# Side-chain chemistry at a nanobody interface with a DUF4288 protein

The surface that the nanobody covers on its target, a DUF4288 domain-containing protein from a Hyphomicrobiaceae bacterium, spans helices, strands and a loop, with hydrophobic side chains set among charged ones. All structures and outcomes described here are computational predictions rather than measurements.

Target sequence: MFSWLRRRDEQIYPKDEMGEALYRFCSNPGKLPAEVAVWYDVYFDAEADADAVAKVLEQRRIDVMRDHDEEPNEGYGPWNIDFELPVRARHIDLKMSHDQIGRLVADYRGKIATCDISKWDGDEDE

Starting nanobody: EVQLVESGGGLVQAGGSLRLSCVASGIELGALWIAWYRQPPGNERDWVATIFLDGTYYADSVKGRFTVSRDNAKNTLYLQMNSLEPEDTATYYCWDGVDRIWGQGTLVTVSS

Structure prediction before any mutation:
Amino acid sequence: MFSWLRRRDEQIYPKDEMGEALYRFCSNPGKLPAEVAVWYDVYFDAEADADAVAKVLEQRRIDVMRDHDEEPNEGYGPWNIDFELPVRARHIDLKMSHDQIGRLVADYRGKIATCDISKWDGDEDE
Amino acid sequence: EVQLVESGGGLVQAGGSLRLSCVASGIELGALWIAWYRQPPGNERDWVATIFLDGTYYADSVKGRFTVSRDNAKNTLYLQMNSLEPEDTATYYCWDGVDRIWGQGTLVTVSS
């Protein structure tokens, strides 16, 4: 009976996509960093749409990697962008940013293939 | 060089209102992540409000009293603070989460 030793606090980790991602990243709220990196892997049917979204992000000084995937997974177009976004390691910020990125991508007929949380490396730079 | 400069702080009576400004240079305040934080005397910085793309978000302690907005033509972020309480006393900072840059802050003092 170990549920009393460690229980998921659903106020910190709601049972939605971003709450699950945050919980997978760090299940102990006391060890959450101030910020995390949220990595987006996004696909488009048309290069122009991928470029349009990349330009919106680059205007805000987010580095965007562009690629042409000759063999994309089923349901995805061949034009890919990858980027990371620093987000406060709290569910409300993760949900907010994910919703807004999702809207931007959908406006240009793109699809988010993956959205992963990792440590924000910018805090470690000299 | 990217800079953020806050202004509009001062002394205000409880129940009063104040509008803070954050003017950016060297960067466009677009639809991406930019926020207000505050640091009460002797305490850590606390998140207050965020504009991210088209969405606005608020800490529970300020919901309904504070409104964040921006004027992209003036490259300026605003924080409208209404129904101020002594607990709102703090130095208020704007923050660009993408570039991880803070302004120098503007002091708000709310007196009883």

Residues are numbered sequentially along each chain, without an antibody numbering scheme. Each round alters the binder and compares the result with the working design, the best found up to that point.

## Round 1: G97E

G97E adds an acidic side chain in CDR3, where the binder's Gly97 only grazes target Pro86. Incorporating it is predicted to reduce affinity. The variant cannot be placed reliably on the target, so contacts offer no explanation, although the loop may need glycine's small size or flexibility.

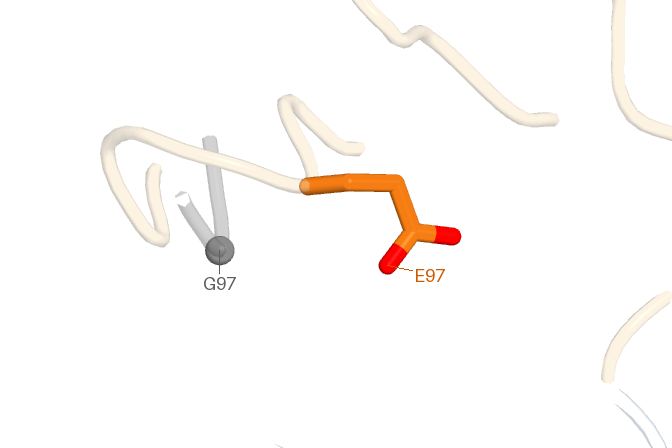
Close-up of G97E, with no target residue near enough to draw; in the close-ups, the old side chain is gray, the new one orange and target residues blue. Only one of the repeated predictions is pictured each time, with dashes for its possible hydrogen bonds; the text goes by what most predictions agree on, which may be fewer bonds.

## Round 2: R100Y

The binder's Arg100, in CDR3, rests against target Glu35 and Trp120 and forms salt bridges with Glu35 and Asp123. The thing to know about R100Y is that it weakens the predicted interaction. No dependable binding geometry emerges. A rigid, neutral ring may suit this acidic patch less well than a flexible polar side chain.

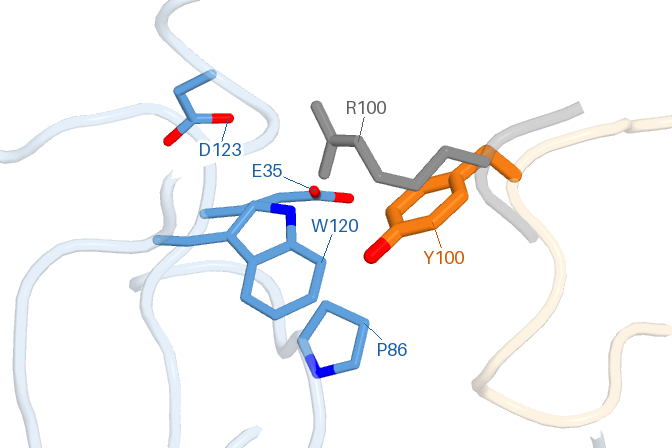
R100Y with target Glu35, Pro86, Trp120 and Asp123.

## Round 3: E28W and D54S

These substitutions replace the binder's Glu28 (CDR1) and Asp54 (CDR2), which make backbone hydrogen bonds to target Arg60 and Gln100, respectively. If both were made, binding would be expected to suffer. The variant's position on the target is uncertain, and the effect of the added tryptophan cannot be separated from that of the lost aspartate.

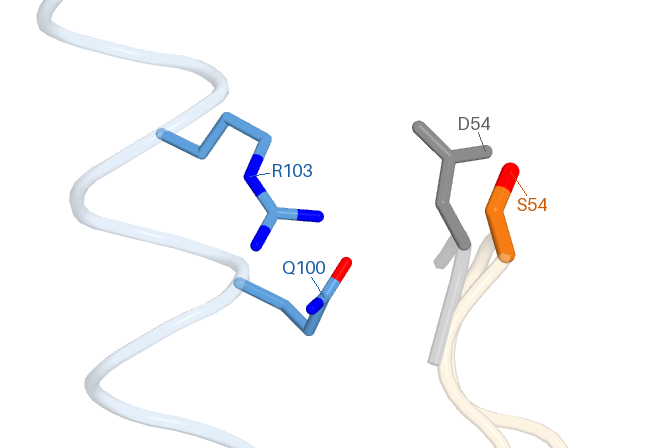
D54S with target Gln100 and Arg103, the variant laid onto the earlier design's pose.

## Round 4: F52L

The binder's Phe52, in CDR2, lies across Met96, Ser97, Gln100 and Ile101 of a target helix. Here F52L lowers predicted binding, and the complex has no well-defined arrangement. Leucine is still hydrophobic, but probably cannot cover the helix as the broad aromatic ring does.

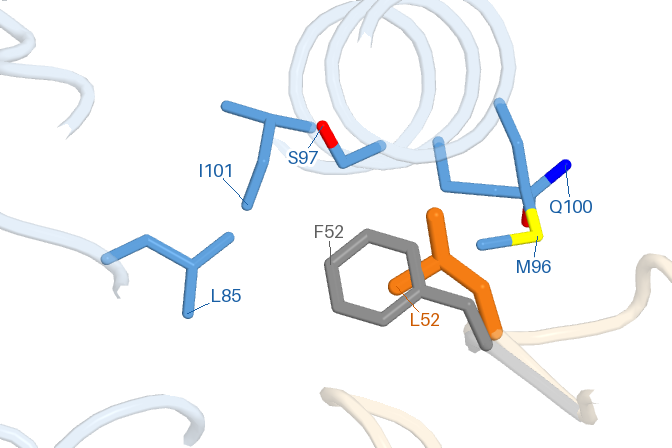
F52L with target Leu85, Met96, Ser97, Gln100 and Ile101, the variant laid onto the earlier design's pose.

## Round 5: E28T

E28T shortens and neutralizes the CDR1 residue that makes a backbone hydrogen bond to target Arg60. Incorporating it is predicted to boost affinity, and the variant becomes the working design.

Thr28 itself merely brushes target Arg61. Elsewhere, binder Asp96 gains a salt bridge with that arginine, while binder Gly55 loses its backbone hydrogen bond to target Gln100. The benefit may come from the neighboring loops settling differently, since the threonine's own contacts do not explain it.

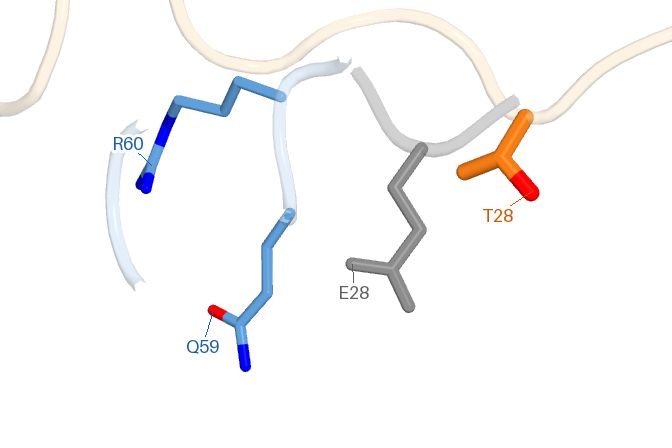
E28T with target Gln59 and Arg60.

## Round 6: I27W and R100Y

I27W enlarges a CDR1 residue that leans on target Arg61, and R100Y replaces the CDR3 arginine engaged with target Glu35, Trp120 and Asp123. The thing to know about this pair is that it greatly weakens the modelled interaction. No reliable complex is obtained. R100Y was unfavorable alone in the starting design and probably contributes, but the share of I27W is unknown.

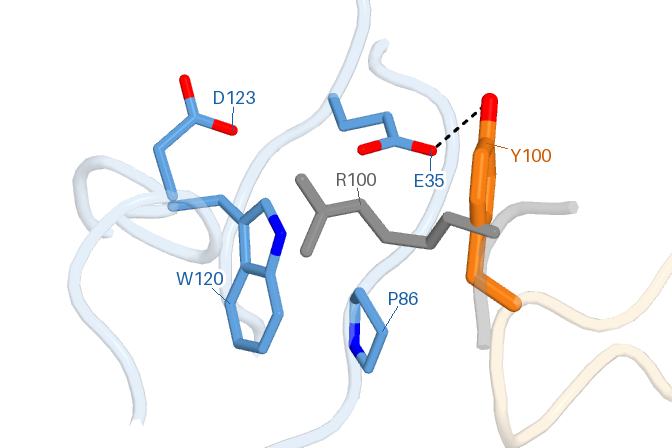
R100Y with target Glu35, Pro86, Trp120 and Asp123.

## Round 7: W33Y

In the working design, the binder's Trp33 (CDR1) sits against target Val87 and Asp93. If W33Y were made, predicted binding would be greatly improved. The substitution joins E28T in the working design.

Tyr33 keeps both contacts and adds hydrogen bonds to the target's Arg88 backbone and to Asp93. Tyrosine probably suits this junction of strand and helix because its ring covers the valine while its hydroxyl reaches polar partners. Binder Trp47 also gains contact with target Met96 and binder Gly55 recovers its bond to target Gln100, although binder Phe52 leaves target Ile101.

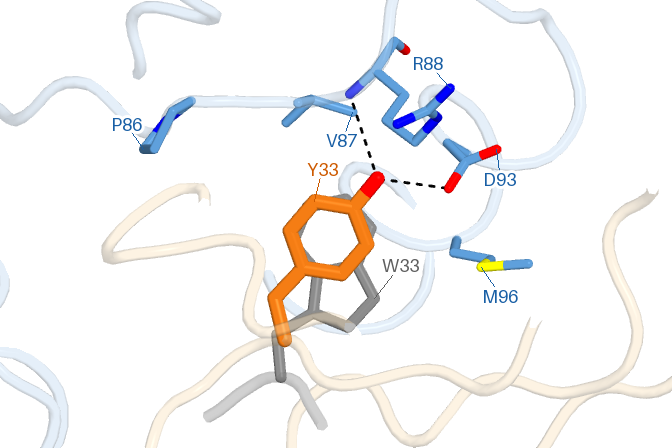
W33Y with target Pro86, Val87, Arg88, Asp93 and Met96.

## Round 8: G97R

G97R puts a long, basic side chain at the CDR3 glycine that lightly touches target Pro86. Here the substitution lowers predicted binding.

Arg97 meets Pro86 and forms a salt bridge with target Glu35, but the binder shifts. Its Tyr33 trades target Val87 for Pro86 and its Trp47 reaches target Arg88, while its Leu32 loses target Arg60 and Leu85. As both glutamate and arginine fare worse than glycine, limited room is a likelier cause than charge.

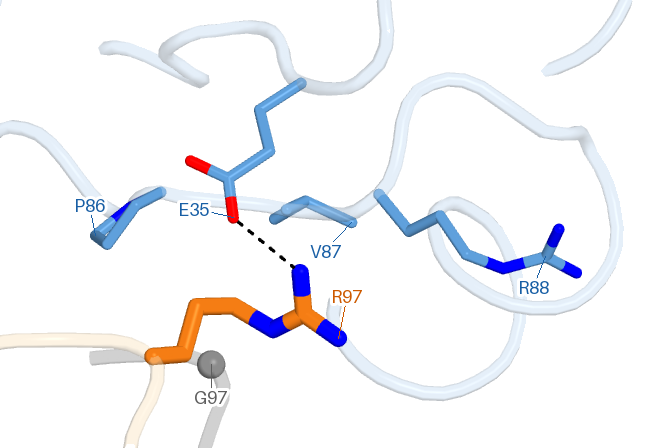
G97R with target Glu35, Pro86, Val87 and Arg88.

## Round 9: Y33E

Y33E replaces the CDR1 tyrosine that covers target Val87 and hydrogen-bonds to Asp93 and the Arg88 backbone. Incorporating it is predicted to reduce affinity sharply.

Glu33 brings a negative charge close to target Asp93. Binder Leu32 also loses target Arg60, and binder Phe52 loses target Met96. Repulsion probably compounds the loss of the ring and its hydrogen bonds.

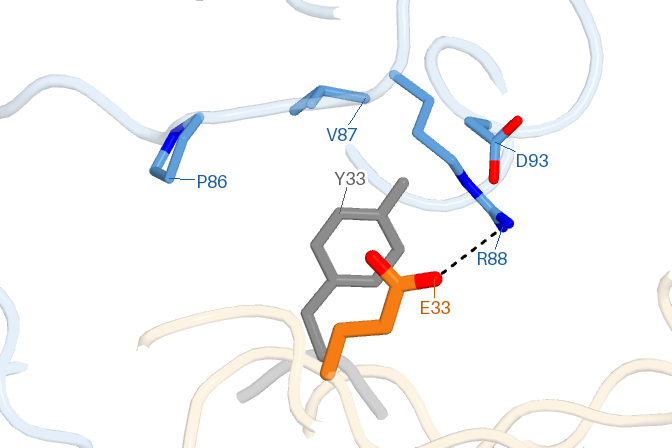
Y33E with target Pro86, Val87, Arg88 and Asp93.

## Round 10: F52L and R100L

The binder's Phe52 now covers target Leu85, Met96, Ser97 and Gln100, while its Arg100 pairs with target Glu35 and lies against Pro86 and Trp120. The thing to know about F52L with R100L is that the combination severely weakens the predicted interaction. The variant finds no convincing placement. Two separate patches are disturbed at once, and only F52L has been tested alone, unfavorably.

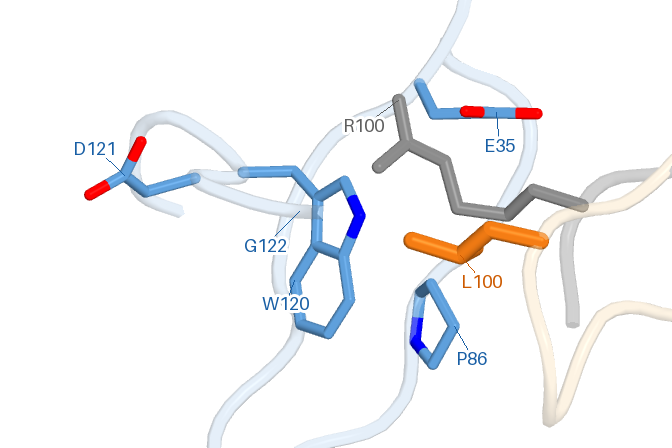
R100L with target Glu35, Pro86, Trp120, Asp121 and Gly122.

## Round 11: D99G

The binder's Asp99, in CDR3, forms a salt bridge with target Arg61. If D99G were made, binding would be expected to fall steeply.

Gly99 holds no lasting contact with the target. Target Arg88 also loses its hydrogen bonds with binder Tyr33 and Tyr37 and its contact with binder Trp95. These wider losses suggest that glycine unsettles the loop and the binder's seating, beyond removing a charge pair.

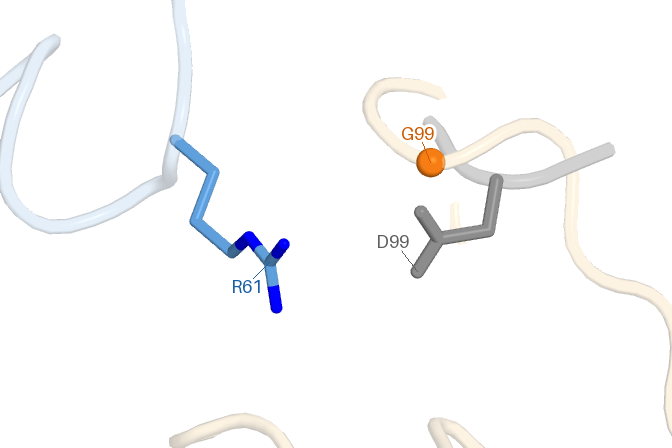
D99G with target Arg61.

## Round 12: Y33Q

Y33Q puts a neutral amide in place of the binder's tyrosine, which contacts target Val87, Arg88 and Asp93. Here the substitution markedly lowers predicted binding.

Gln33 makes only a glancing contact with target Pro86. With no charge to repel Asp93, the result suggests that hydrogen-bonding capacity is insufficient without the ring's shape and reach.

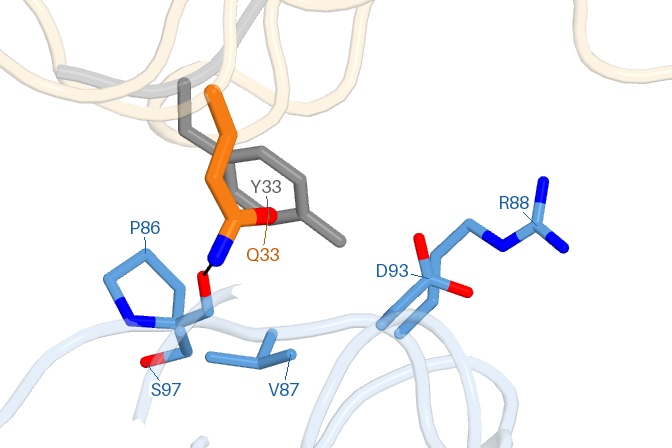
Y33Q with target Pro86, Val87, Arg88, Asp93 and Ser97.

## Round 13: A31Y and W95D

A31Y enlarges a CDR1 residue that skims target Arg60, and W95D replaces the CDR3 tryptophan lying against target Arg88. Incorporating both is predicted to reduce affinity substantially. The model cannot settle on a complex. Crowding near Arg60 and loss of the tryptophan's broad surface are both plausible causes, and neither is isolated.

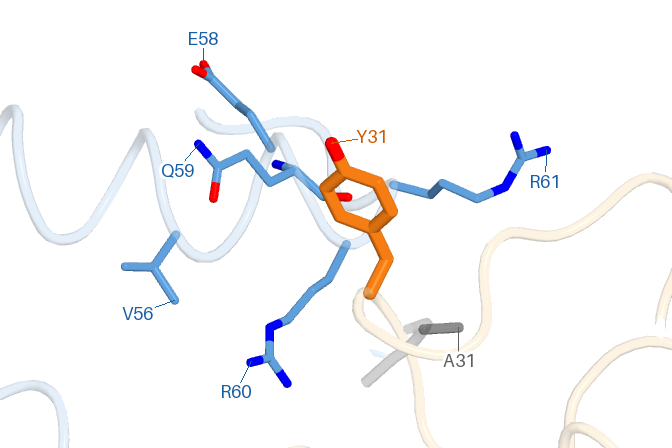
A31Y with target Val56, Glu58, Gln59, Arg60 and Arg61, the variant laid onto the earlier design's pose.

## Round 14: Y33R

Y33R introduces a positive charge where the binder's tyrosine touches target Val87 and bonds to Asp93 and the Arg88 backbone. The thing to know about it is that it greatly weakens the computed interaction.

Arginine could in principle pair with Asp93, yet no trustworthy arrangement results. Acidic, neutral and basic replacements all fall well short of tyrosine, which points to a need for the ring.

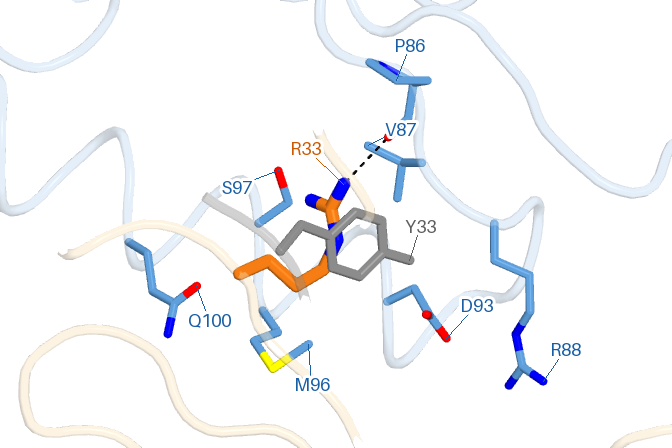
Y33R with target Pro86, Val87, Arg88, Asp93, Met96, Ser97 and Gln100.

## Round 15: R100G

R100G removes the CDR3 side chain that forms a salt bridge with target Glu35 and rests on Pro86 and Trp120. If it were made, predicted binding would be badly compromised.

Gly100 retains only a faint contact with Glu35. The patch is left largely uncovered and the loop may become more mobile, so the cost need not arise from charge alone.

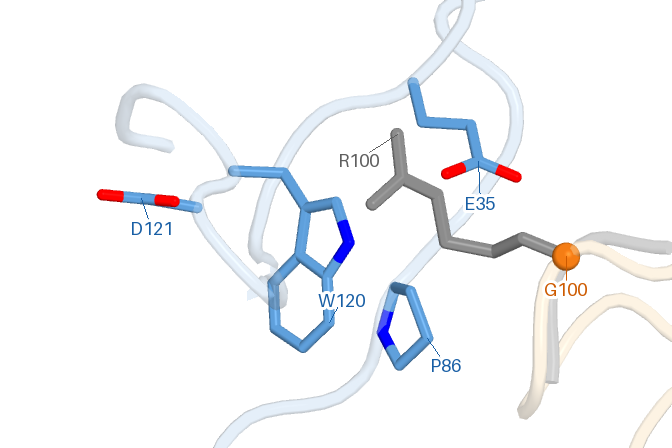
R100G with target Glu35, Pro86, Trp120 and Asp121.

## Round 16: L32D

The binder's Leu32, in CDR1, sits against target Arg60 and Leu85. Here L32D lowers predicted binding by a wide margin.

Asp32 stays against Arg60 and forms a salt bridge with it, but loses Leu85. The charge pair probably cannot repay the lost hydrophobic contact and the cost of drawing a carboxylate out of water.

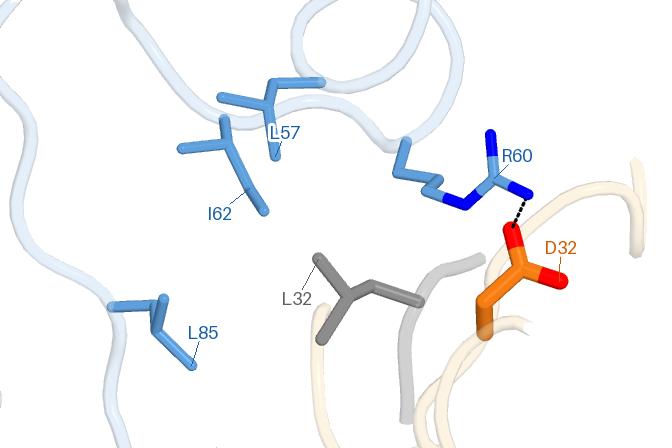
L32D with target Leu57, Arg60, Ile62 and Leu85.

## Round 17: G55L

The binder's Gly55, in CDR2, makes a backbone hydrogen bond to target Gln100. Incorporating G55L is predicted to reduce affinity considerably.

Leu55 only skirts target Gln100 and Arg103. Binder Tyr57 loses its hydrogen bond to Gln100, and binder Tyr37 and Trp95 part from target Arg88. Glycine may permit a turn that holds CDR2 close to the helix and that leucine distorts.

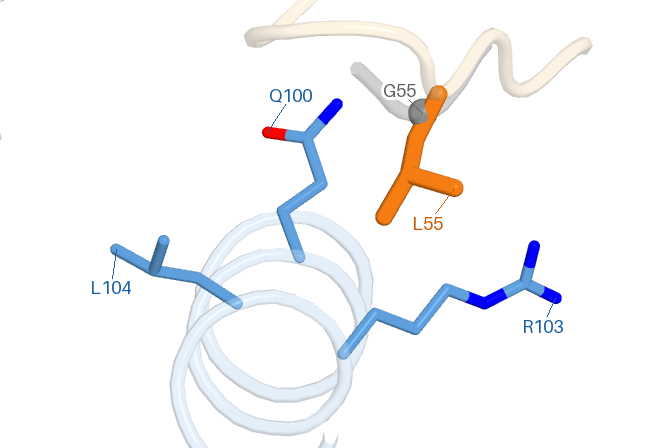
G55L with target Gln100, Arg103 and Leu104, the old binder laid onto the new pose.

## Round 18: L32W and R100N

L32W enlarges the CDR1 residue touching target Arg60 and Leu85, while R100N shortens and neutralizes the CDR3 residue touching target Glu35, Pro86 and Trp120. The thing to know about this pair is that it strengthens the predicted interaction, and both substitutions enter the working design.

Trp32 spans target Arg60, Ile62, Leu85 and Pro86 and hydrogen-bonds to the Arg60 backbone. Asn100 stays against Glu35 without a salt bridge. Binder Tyr33 gains target Pro86 and binder Phe52 gains target Val87, whereas binder Leu53, Val98 and Asp99 lose target Leu104, Ile62 and Arg61, respectively. Fuller hydrophobic coverage may outweigh the lost salt bridges, but neither substitution can be credited alone.

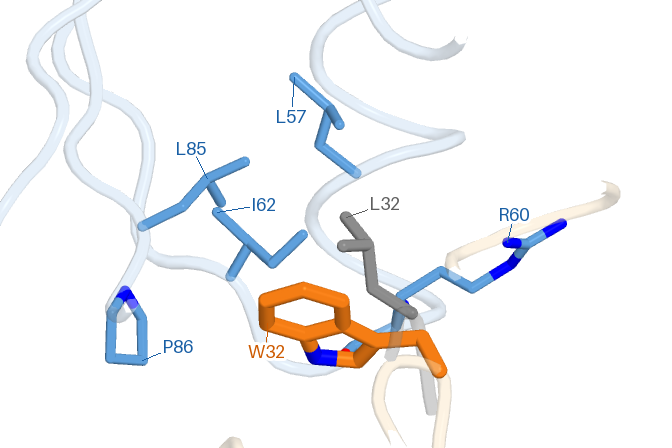
L32W with target Leu57, Arg60, Ile62, Leu85 and Pro86.

## The resulting design

The best design overall carries E28T, L32W, W33Y and R100N. It is predicted to bind far better than the starting nanobody, and its interface is modelled with confidence.

Final nanobody: EVQLVESGGGLVQAGGSLRLSCVASGITLGAWYIAWYRQPPGNERDWVATIFLDGTYYADSVKGRFTVSRDNAKNTLYLQMNSLEPEDTATYYCWDGVDNIWGQGTLVTVSS

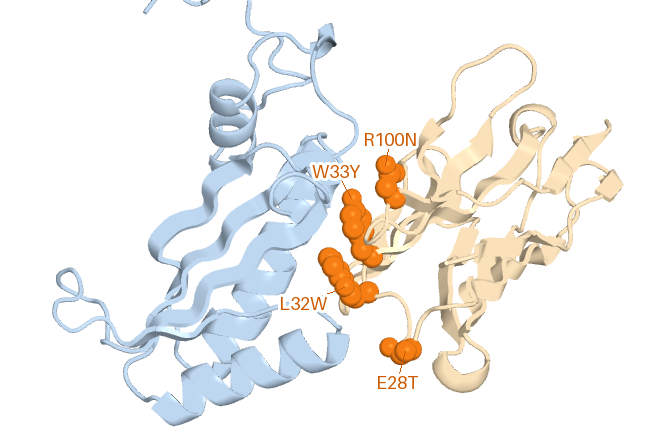
The final complex, with the target pale blue, the binder pale orange and side chains that differ from the start shown as orange spheres.

## What the target asks of a binder

The predictions favor aromatic side chains over the target's Leu85–Val87 strand and the adjoining helix. Binder position 33 prefers tyrosine, which combines packing with hydrogen bonds to target Asp93 and the Arg88 backbone. Position 52 prefers phenylalanine to leucine against target Met96, Ser97 and Gln100. Position 32 appears to need hydrophobic bulk between target Arg60 and Leu85, supplied by tryptophan in the best design. Binder Tyr37, Trp47 and Tyr57 extend the interface over target Arg88, Ile92, Met96 and Gln100, though they are not varied.

In the binder's loops, the predictions favor threonine over glutamate at 28, glycine at 55 and 97, and aspartate over glycine at 99. Position 100 is best kept polar and in contact with target Glu35, using arginine or, alongside Trp32, asparagine.

The changes to avoid are charged or amide side chains at 33, aspartate at 32, bulk at 55 or 97, glycine at 99 or 100, and tyrosine at 100. On this surface, the predictions do not reward a new salt bridge that comes at the expense of hydrophobic packing.